# A helical minibinder against a DUF4845 domain protein

The binder covers one face of the N-terminal helix of a DUF4845 domain-containing protein from a Gemmatimonadaceae bacterium. This face begins with small and branched nonpolar side chains, passes a tryptophan and ends among charged residues, with a second polar patch nearby.

Target: MGIALIAGAVVFGWPAAKVYLRAYEYEDAMRQTLLHAKADTDEGLQTRMRASADSIGDLPDAAYDISVDRRDGMIRLMATYTDTIKFPISPRPVTHRFSVERTE

Starting binder, 87 residues in three helices: NDDDEVAYEVFAIVLDFFLRAYFDVRDLNREGGSEEEMREVFEENFEEFLEEIKRRLGGDDEELERILAFIAEFIFIDMLFEVRNQQ

Folding the sequences together gives this model.
Amino acid sequence: MGIALIAGAVVFGWPAAKVYLRAYEYEDAMRQTLLHAKADTDEGLQTRMRASADSIGDLPDAAYDISVDRRDGMIRLMATYTDTIKFPISPRPVTHRFSVERTE
Amino acid sequence: NDDDEVAYEVFAIVLDFFLRAYFDVRDLNREGGSEEEMREVFEENFEEFLEEIKRRLGGDDEELERILAFIAEFIFIDMLFEVRNQQ
Repeated sequence: MGIALIAGAVVFGWPAAKVYLRAYEYEDAMRQTLLHAKADTDEGLQTRMRASADSIGDLPDAAYDISVDRRDGMIRLMATYTDTIKFPISPRPVTHRFSVERTE
Repeated sequence: NDDDEVAYEVFAIVLDFFLRAYFDVRDLNREGGSEEEMREVFEENFEEFLEEIKRRLGGDDEELERILAFIAEFIFIDMLFEVRNQQ
């Protein structure tokens, strides 16, 4: 009896899963970028993040606007972008806010 | 509430399938695996998904399995596209 429910969950669930998987990969890229941030400029970090965003693919323009904050021995990467879950018929926006930091 | 519980259970099973399949396919792609190898690992996860649906929700519906297999083919193609764009 649940054919429509199960099939619907799969058909509608995968577009949503893709959006969250991209966000996961983006946050992971921020963490990796910070691991190798020593002796790099703010521009260098931003350039590496933009390369990561290109590699992930299908990210909105705002994902390329990365803020770098260096204060008190901490480096922080910040970004905010809105992605779209491409549900059949009714696309839905989802806003992701990222803030990842590391000592040094 | 019974309907809500079934819906949540279906969502959990489906999400588990997507995540396990995605990361298995992605990891294999990163190791230089072929599309055929990635399809095999996807299909293994799909079979586990089908068994979980049967076990937790009951029923061995031939029509459901055909529908899901058809959809899964499209999902694999799309998943492969997602994974390869990360290279």

Nothing here is measured: all structures and binding effects are computational predictions. Each round edits the running best, initially the starting design.

## The nonpolar end of the target helix

Round 1. After F49P, the binder is predicted to hold the target far more loosely than the running best does. F49, in the binder's second helix, rests against target V10, and the variant has no reliable docked model. Proline removes the aromatic ring and a backbone hydrogen-bond donor, so both packing and helix may suffer.

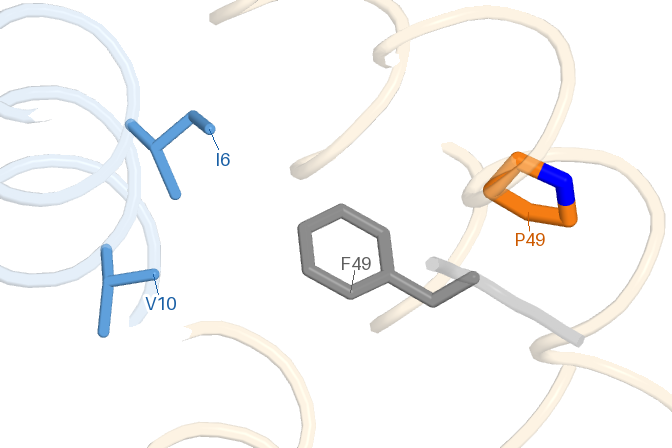
F49P near target I6 and V10, with the old side chain gray, the new one orange and target residues blue. The close-ups each come from a single predicted structure, whose polar contacts are dashed; the text follows the consensus of the predictions, so the two can differ.

Round 2. With V10A and I67M in place, the binder is predicted to underperform the running best. Binder V10, in the first helix, packs against target L5 and I6, which alanine only grazes. In the third helix, methionine loses I67's faint contact with target I3, while binder L64 and I71 slip from target I6 and A7. Thinner packing is a plausible cause, though neither edit is isolated.

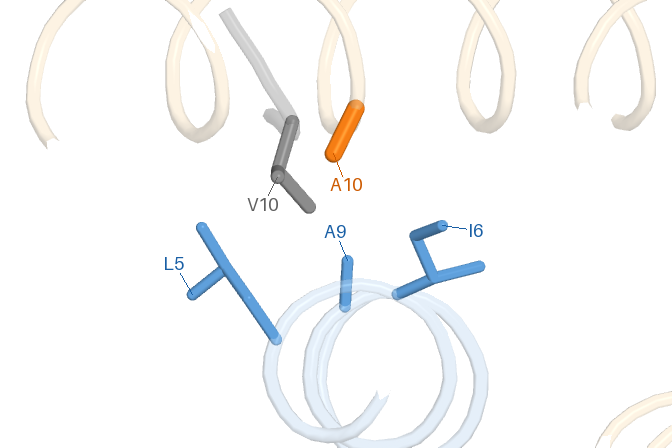
V10A beside target L5, I6 and A9.

## Around the target's tryptophan

Round 3. The F18L variant binds the target about as well in the model. F18, in the binder's first helix, lies across target V10, G13, W14 and A17, where glycine's missing side chain leaves room for a large group. Leucine keeps G13 and W14, apparently enough even though binder Y22 loses its hydrogen bond to target E25. The edit is not kept.

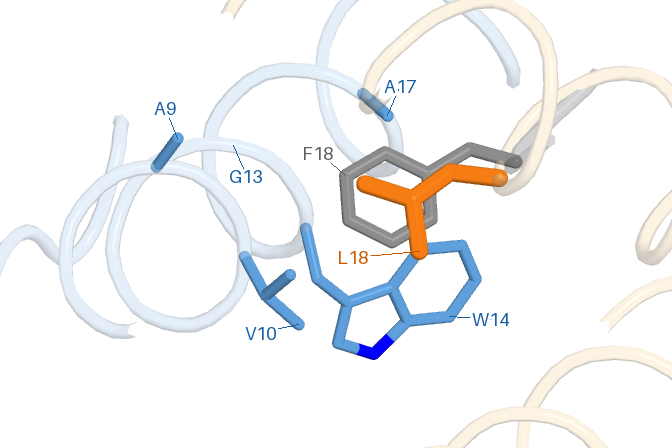
F18L facing target A9, V10, G13, W14 and A17.

Round 4. The variant with M79T and Q87N shows sharply reduced predicted binding. M79, in the binder's third helix, packs against target W14, whereas terminal Q87 only brushes target S55. No convincing complex emerges. Short, polar threonine probably covers the indole ring poorly, but the effects of the two edits cannot be separated.

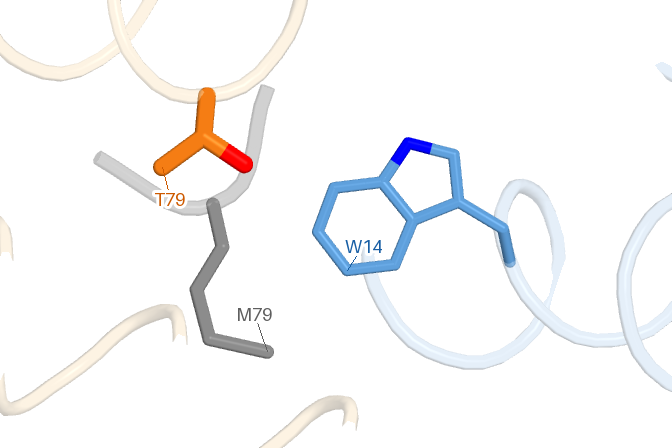
M79T beside target W14.

Round 5. The F18W variant is one to drop, with far worse predicted binding. The model finds no dependable arrangement to replace phenylalanine's fit over target G13 and its neighbours. Since leucine is tolerated, the likely problem is that tryptophan is too bulky.

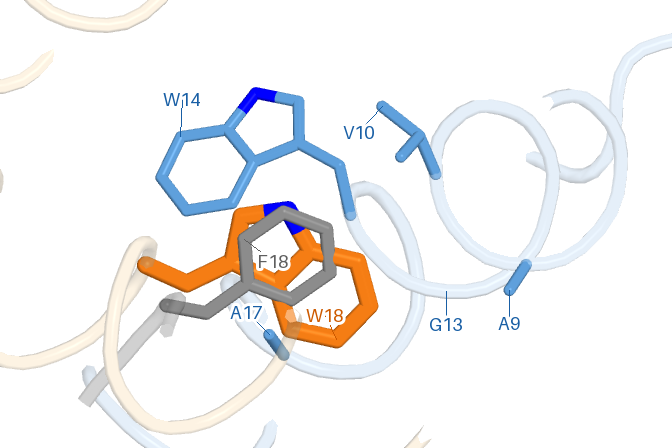
F18W against target A9, V10, G13, W14 and A17.

Round 6. The variant with F18Y and R30Q should, by prediction, bind much less tightly than the running best. Its placement on the target is uncertain. Tyrosine adds a hydroxyl to a ring in largely nonpolar surroundings, and glutamine removes the charge that pairs binder R30 with target E25. Either change could contribute.

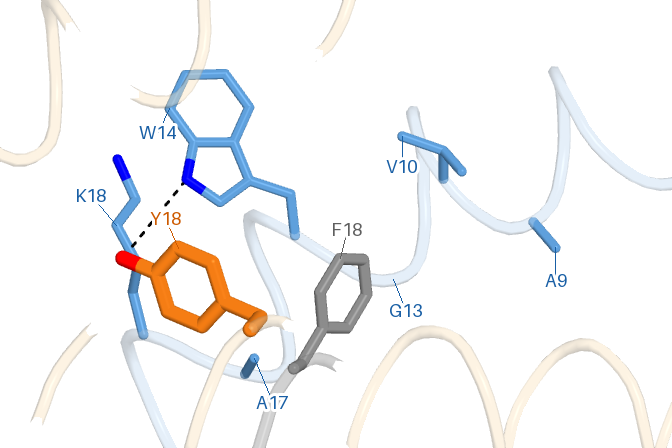
F18Y near target V10, G13, W14, A17 and K18.

Round 7. After F18L and E44R, the binder is expected to hold on about as tightly as the running best does. Leucine again covers target G13 and W14, and binder I75 now reaches target V10. Position 44, in the binder's second helix, makes no lasting target contact with either charge. Binder R30 loses its salt bridge to target E25 at no evident cost, which points toward tyrosine as the trouble in round 6.

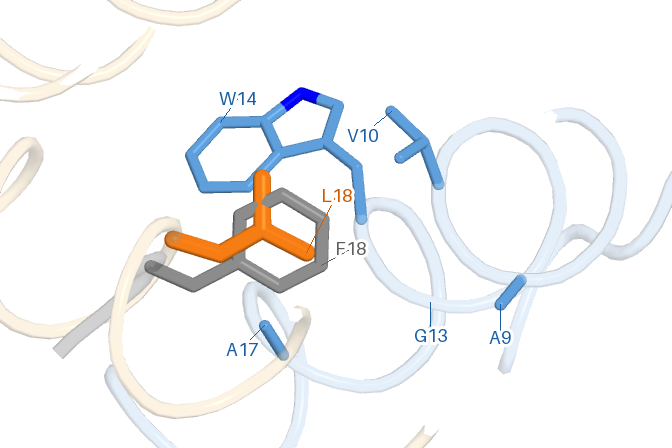
F18L, from the pairing with E44R, over target V10, G13, W14 and A17.

Round 8. With F18L and N85S in place, the binder matches the running best in predicted binding. N85, late in the binder's third helix, skims target D54, S55, I56 and D58, while serine skims only S55 and D58. Binder I71 and I75 take up target V10, perhaps compensating for the smaller leucine, and binder R30's salt bridge again lapses.

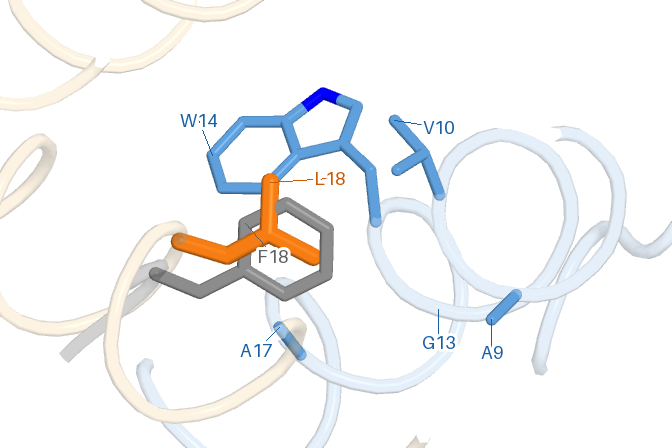
F18L, from the pairing with N85S, near target V10, G13, W14 and A17.

Round 9. The I75S variant binds the target far worse in the model, with no trustworthy pose. I75, in the binder's third helix, lies against target W14. Serine's small, polar side chain probably makes a poor partner for that broad ring.

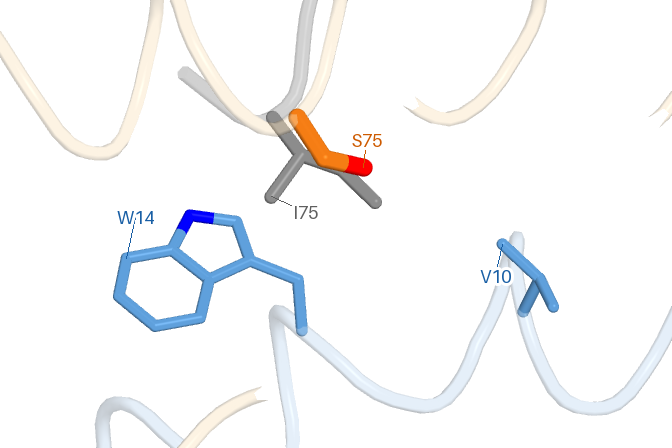
I75S near target V10 and W14.

## The two ends of the interface

Round 10. The variant with V10A and D61A shows reduced predicted binding. Alanine at binder position 10 still packs against target L5 but no longer against I6. At loop position 61, it gives up aspartate's glancing contact with target I3. Both V10A variants fall behind, suggesting that valine's branches matter, although the edit is never tested alone.

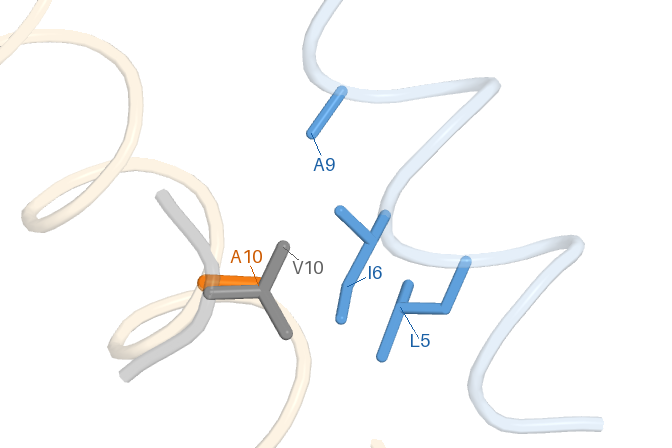
V10A, from the pairing with D61A, facing target L5, I6 and A9.

Round 11. The Q87R variant brings no predicted gain or loss. Where glutamine only brushes target S55, the new terminal residue hydrogen-bonds to it through the backbone, which needs no particular side chain. Binder E82 gains a salt bridge to target K18, while binder R30 loses its own to target E25. The starting design remains the running best.

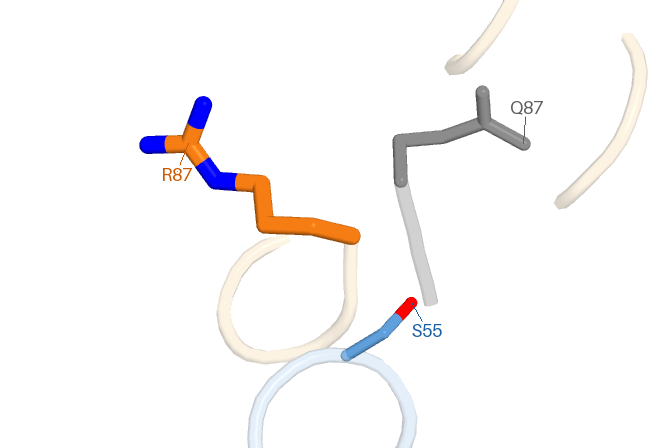
Q87R beside target S55.

## The third helix and its neighbours

Round 12. The I75L variant should bind as well as the running best, according to the model. Leucine packs against target W14 as isoleucine does, consistent with a need for nonpolar surface more than one exact shape. Binder N85 gains a hydrogen bond to target D58, and binder F18 leaves target A17. The edit is not kept.

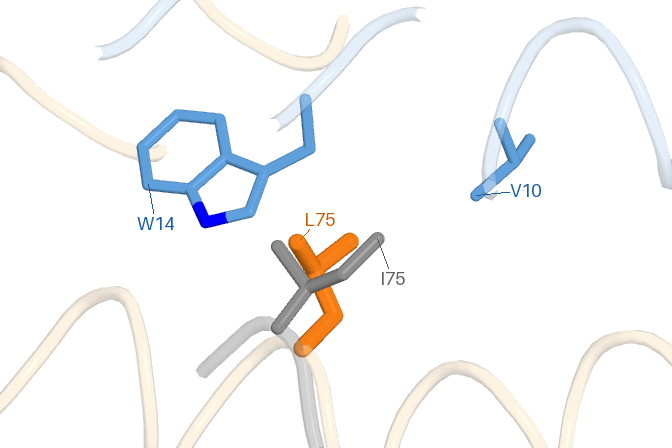
I75L next to target V10 and W14.

Round 13. After E82M, the binder is predicted to hold the target more tightly than the running best does. E82, in the binder's third helix, packs against target K18 and forms a salt bridge with target R22, but sits close to the like charge of target D58. Methionine gives up the bridge, keeps K18 and adds packing on target W14. Relief of repulsion and better cover of the ring probably outweigh the lost charge pair. This variant becomes the running best.

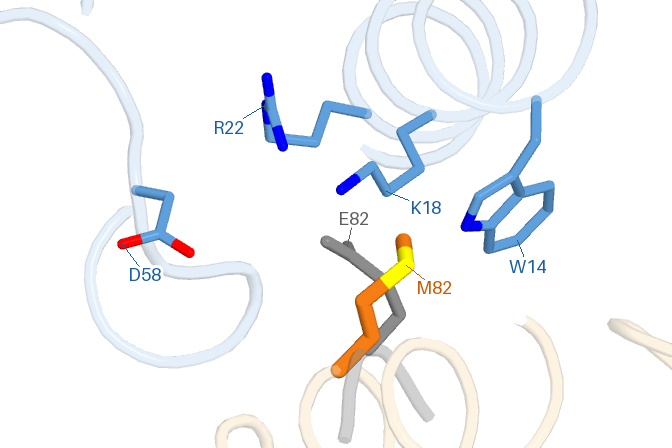
E82M among target W14, K18, R22 and D58.

Round 14. With F18L and N85S added, the binder is predicted to match the new running best. Leucine once more keeps target G13 and W14, and serine only grazes target S55 and I56. Binder F49 and I71 pick up target V10 as binder L68 releases it, so the packing seems merely redistributed. Neither edit is carried forward.

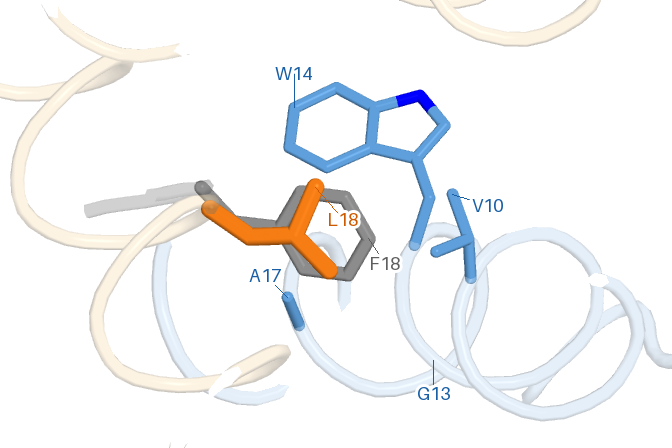
F18L, in the M82 background, against target V10, G13, W14 and A17.

Round 15. The variant with L19F and I75P binds the target better in the model. In the binder's first helix, phenylalanine keeps L19's contact with target L21 and extends to target A17. Proline retains I75's packing on target W14. It often disrupts helices, but unlike serine it offers a nonpolar ring, which may explain its tolerance here. Binder N85 also gains a hydrogen bond to the backbone of target D54. Neither edit can be credited alone, and both enter the running best.

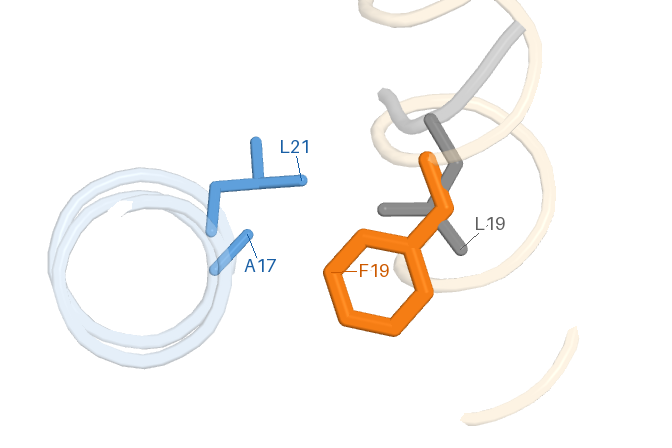
L19F beside target A17 and L21.

Round 16. The R84E variant shows greatly reduced predicted binding and cannot be placed with confidence. R84, near the end of the binder's third helix, has no persistent target contact, so the contacts do not explain the loss. The edit is discarded.

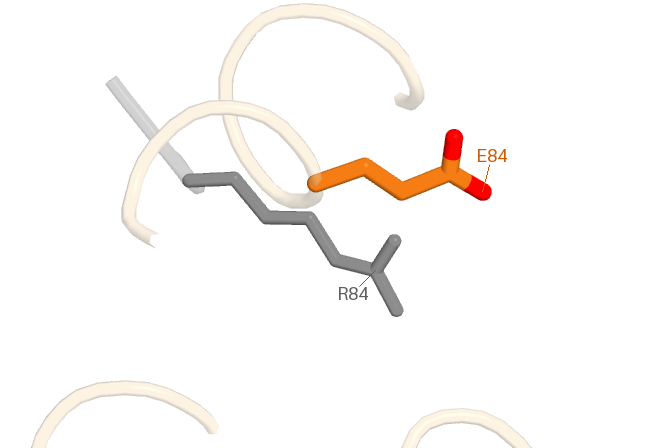
R84E laid onto the earlier design's pose, with no target residue close enough to be drawn.

## The whole interface

The best design overall comes from round 15. It carries L19F, I75P and E82M and is predicted to bind far better than the starting design.

Final binder: NDDDEVAYEVFAIVLDFFFRAYFDVRDLNREGGSEEEMREVFEENFEEFLEEIKRRLGGDDEELERILAFIAEFPFIDMLFMVRNQQ

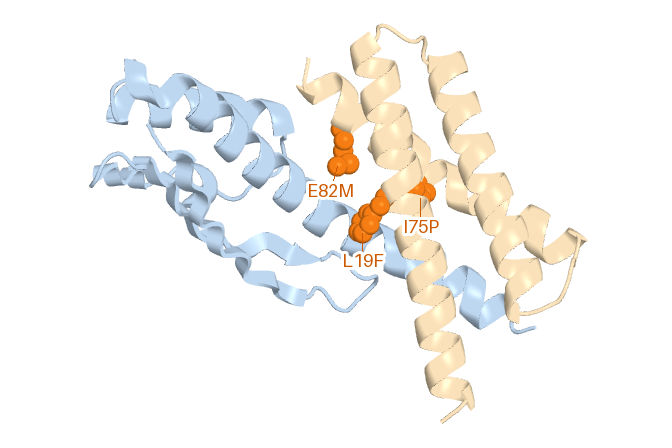
The final complex, with the target pale blue, the binder pale orange and side chains that differ from the start as orange spheres.

The predictions favor a continuous nonpolar surface along the target helix. At its beginning, binder V10 covers target L5 and I6, and binder F49 meets target V10. Over target G13, binder position 18 suits phenylalanine or leucine. Target W14 calls for nonpolar partners: isoleucine, leucine or, alongside F19, proline at binder position 75, and methionine at 79 and 82. Farther along, binder F19 spans target A17 and L21. Polar contacts border this surface, with binder D78 meeting target W14 and K18, and binder Y22 and R26 meeting target E25, though these positions are untested.

The predictions argue against tryptophan at binder position 18, proline at 49, serine at 75 and glutamate at 82 or 84. Less certainly, because they appear only in pairs, they also disfavor alanine at 10, tyrosine at 18 and threonine at 79.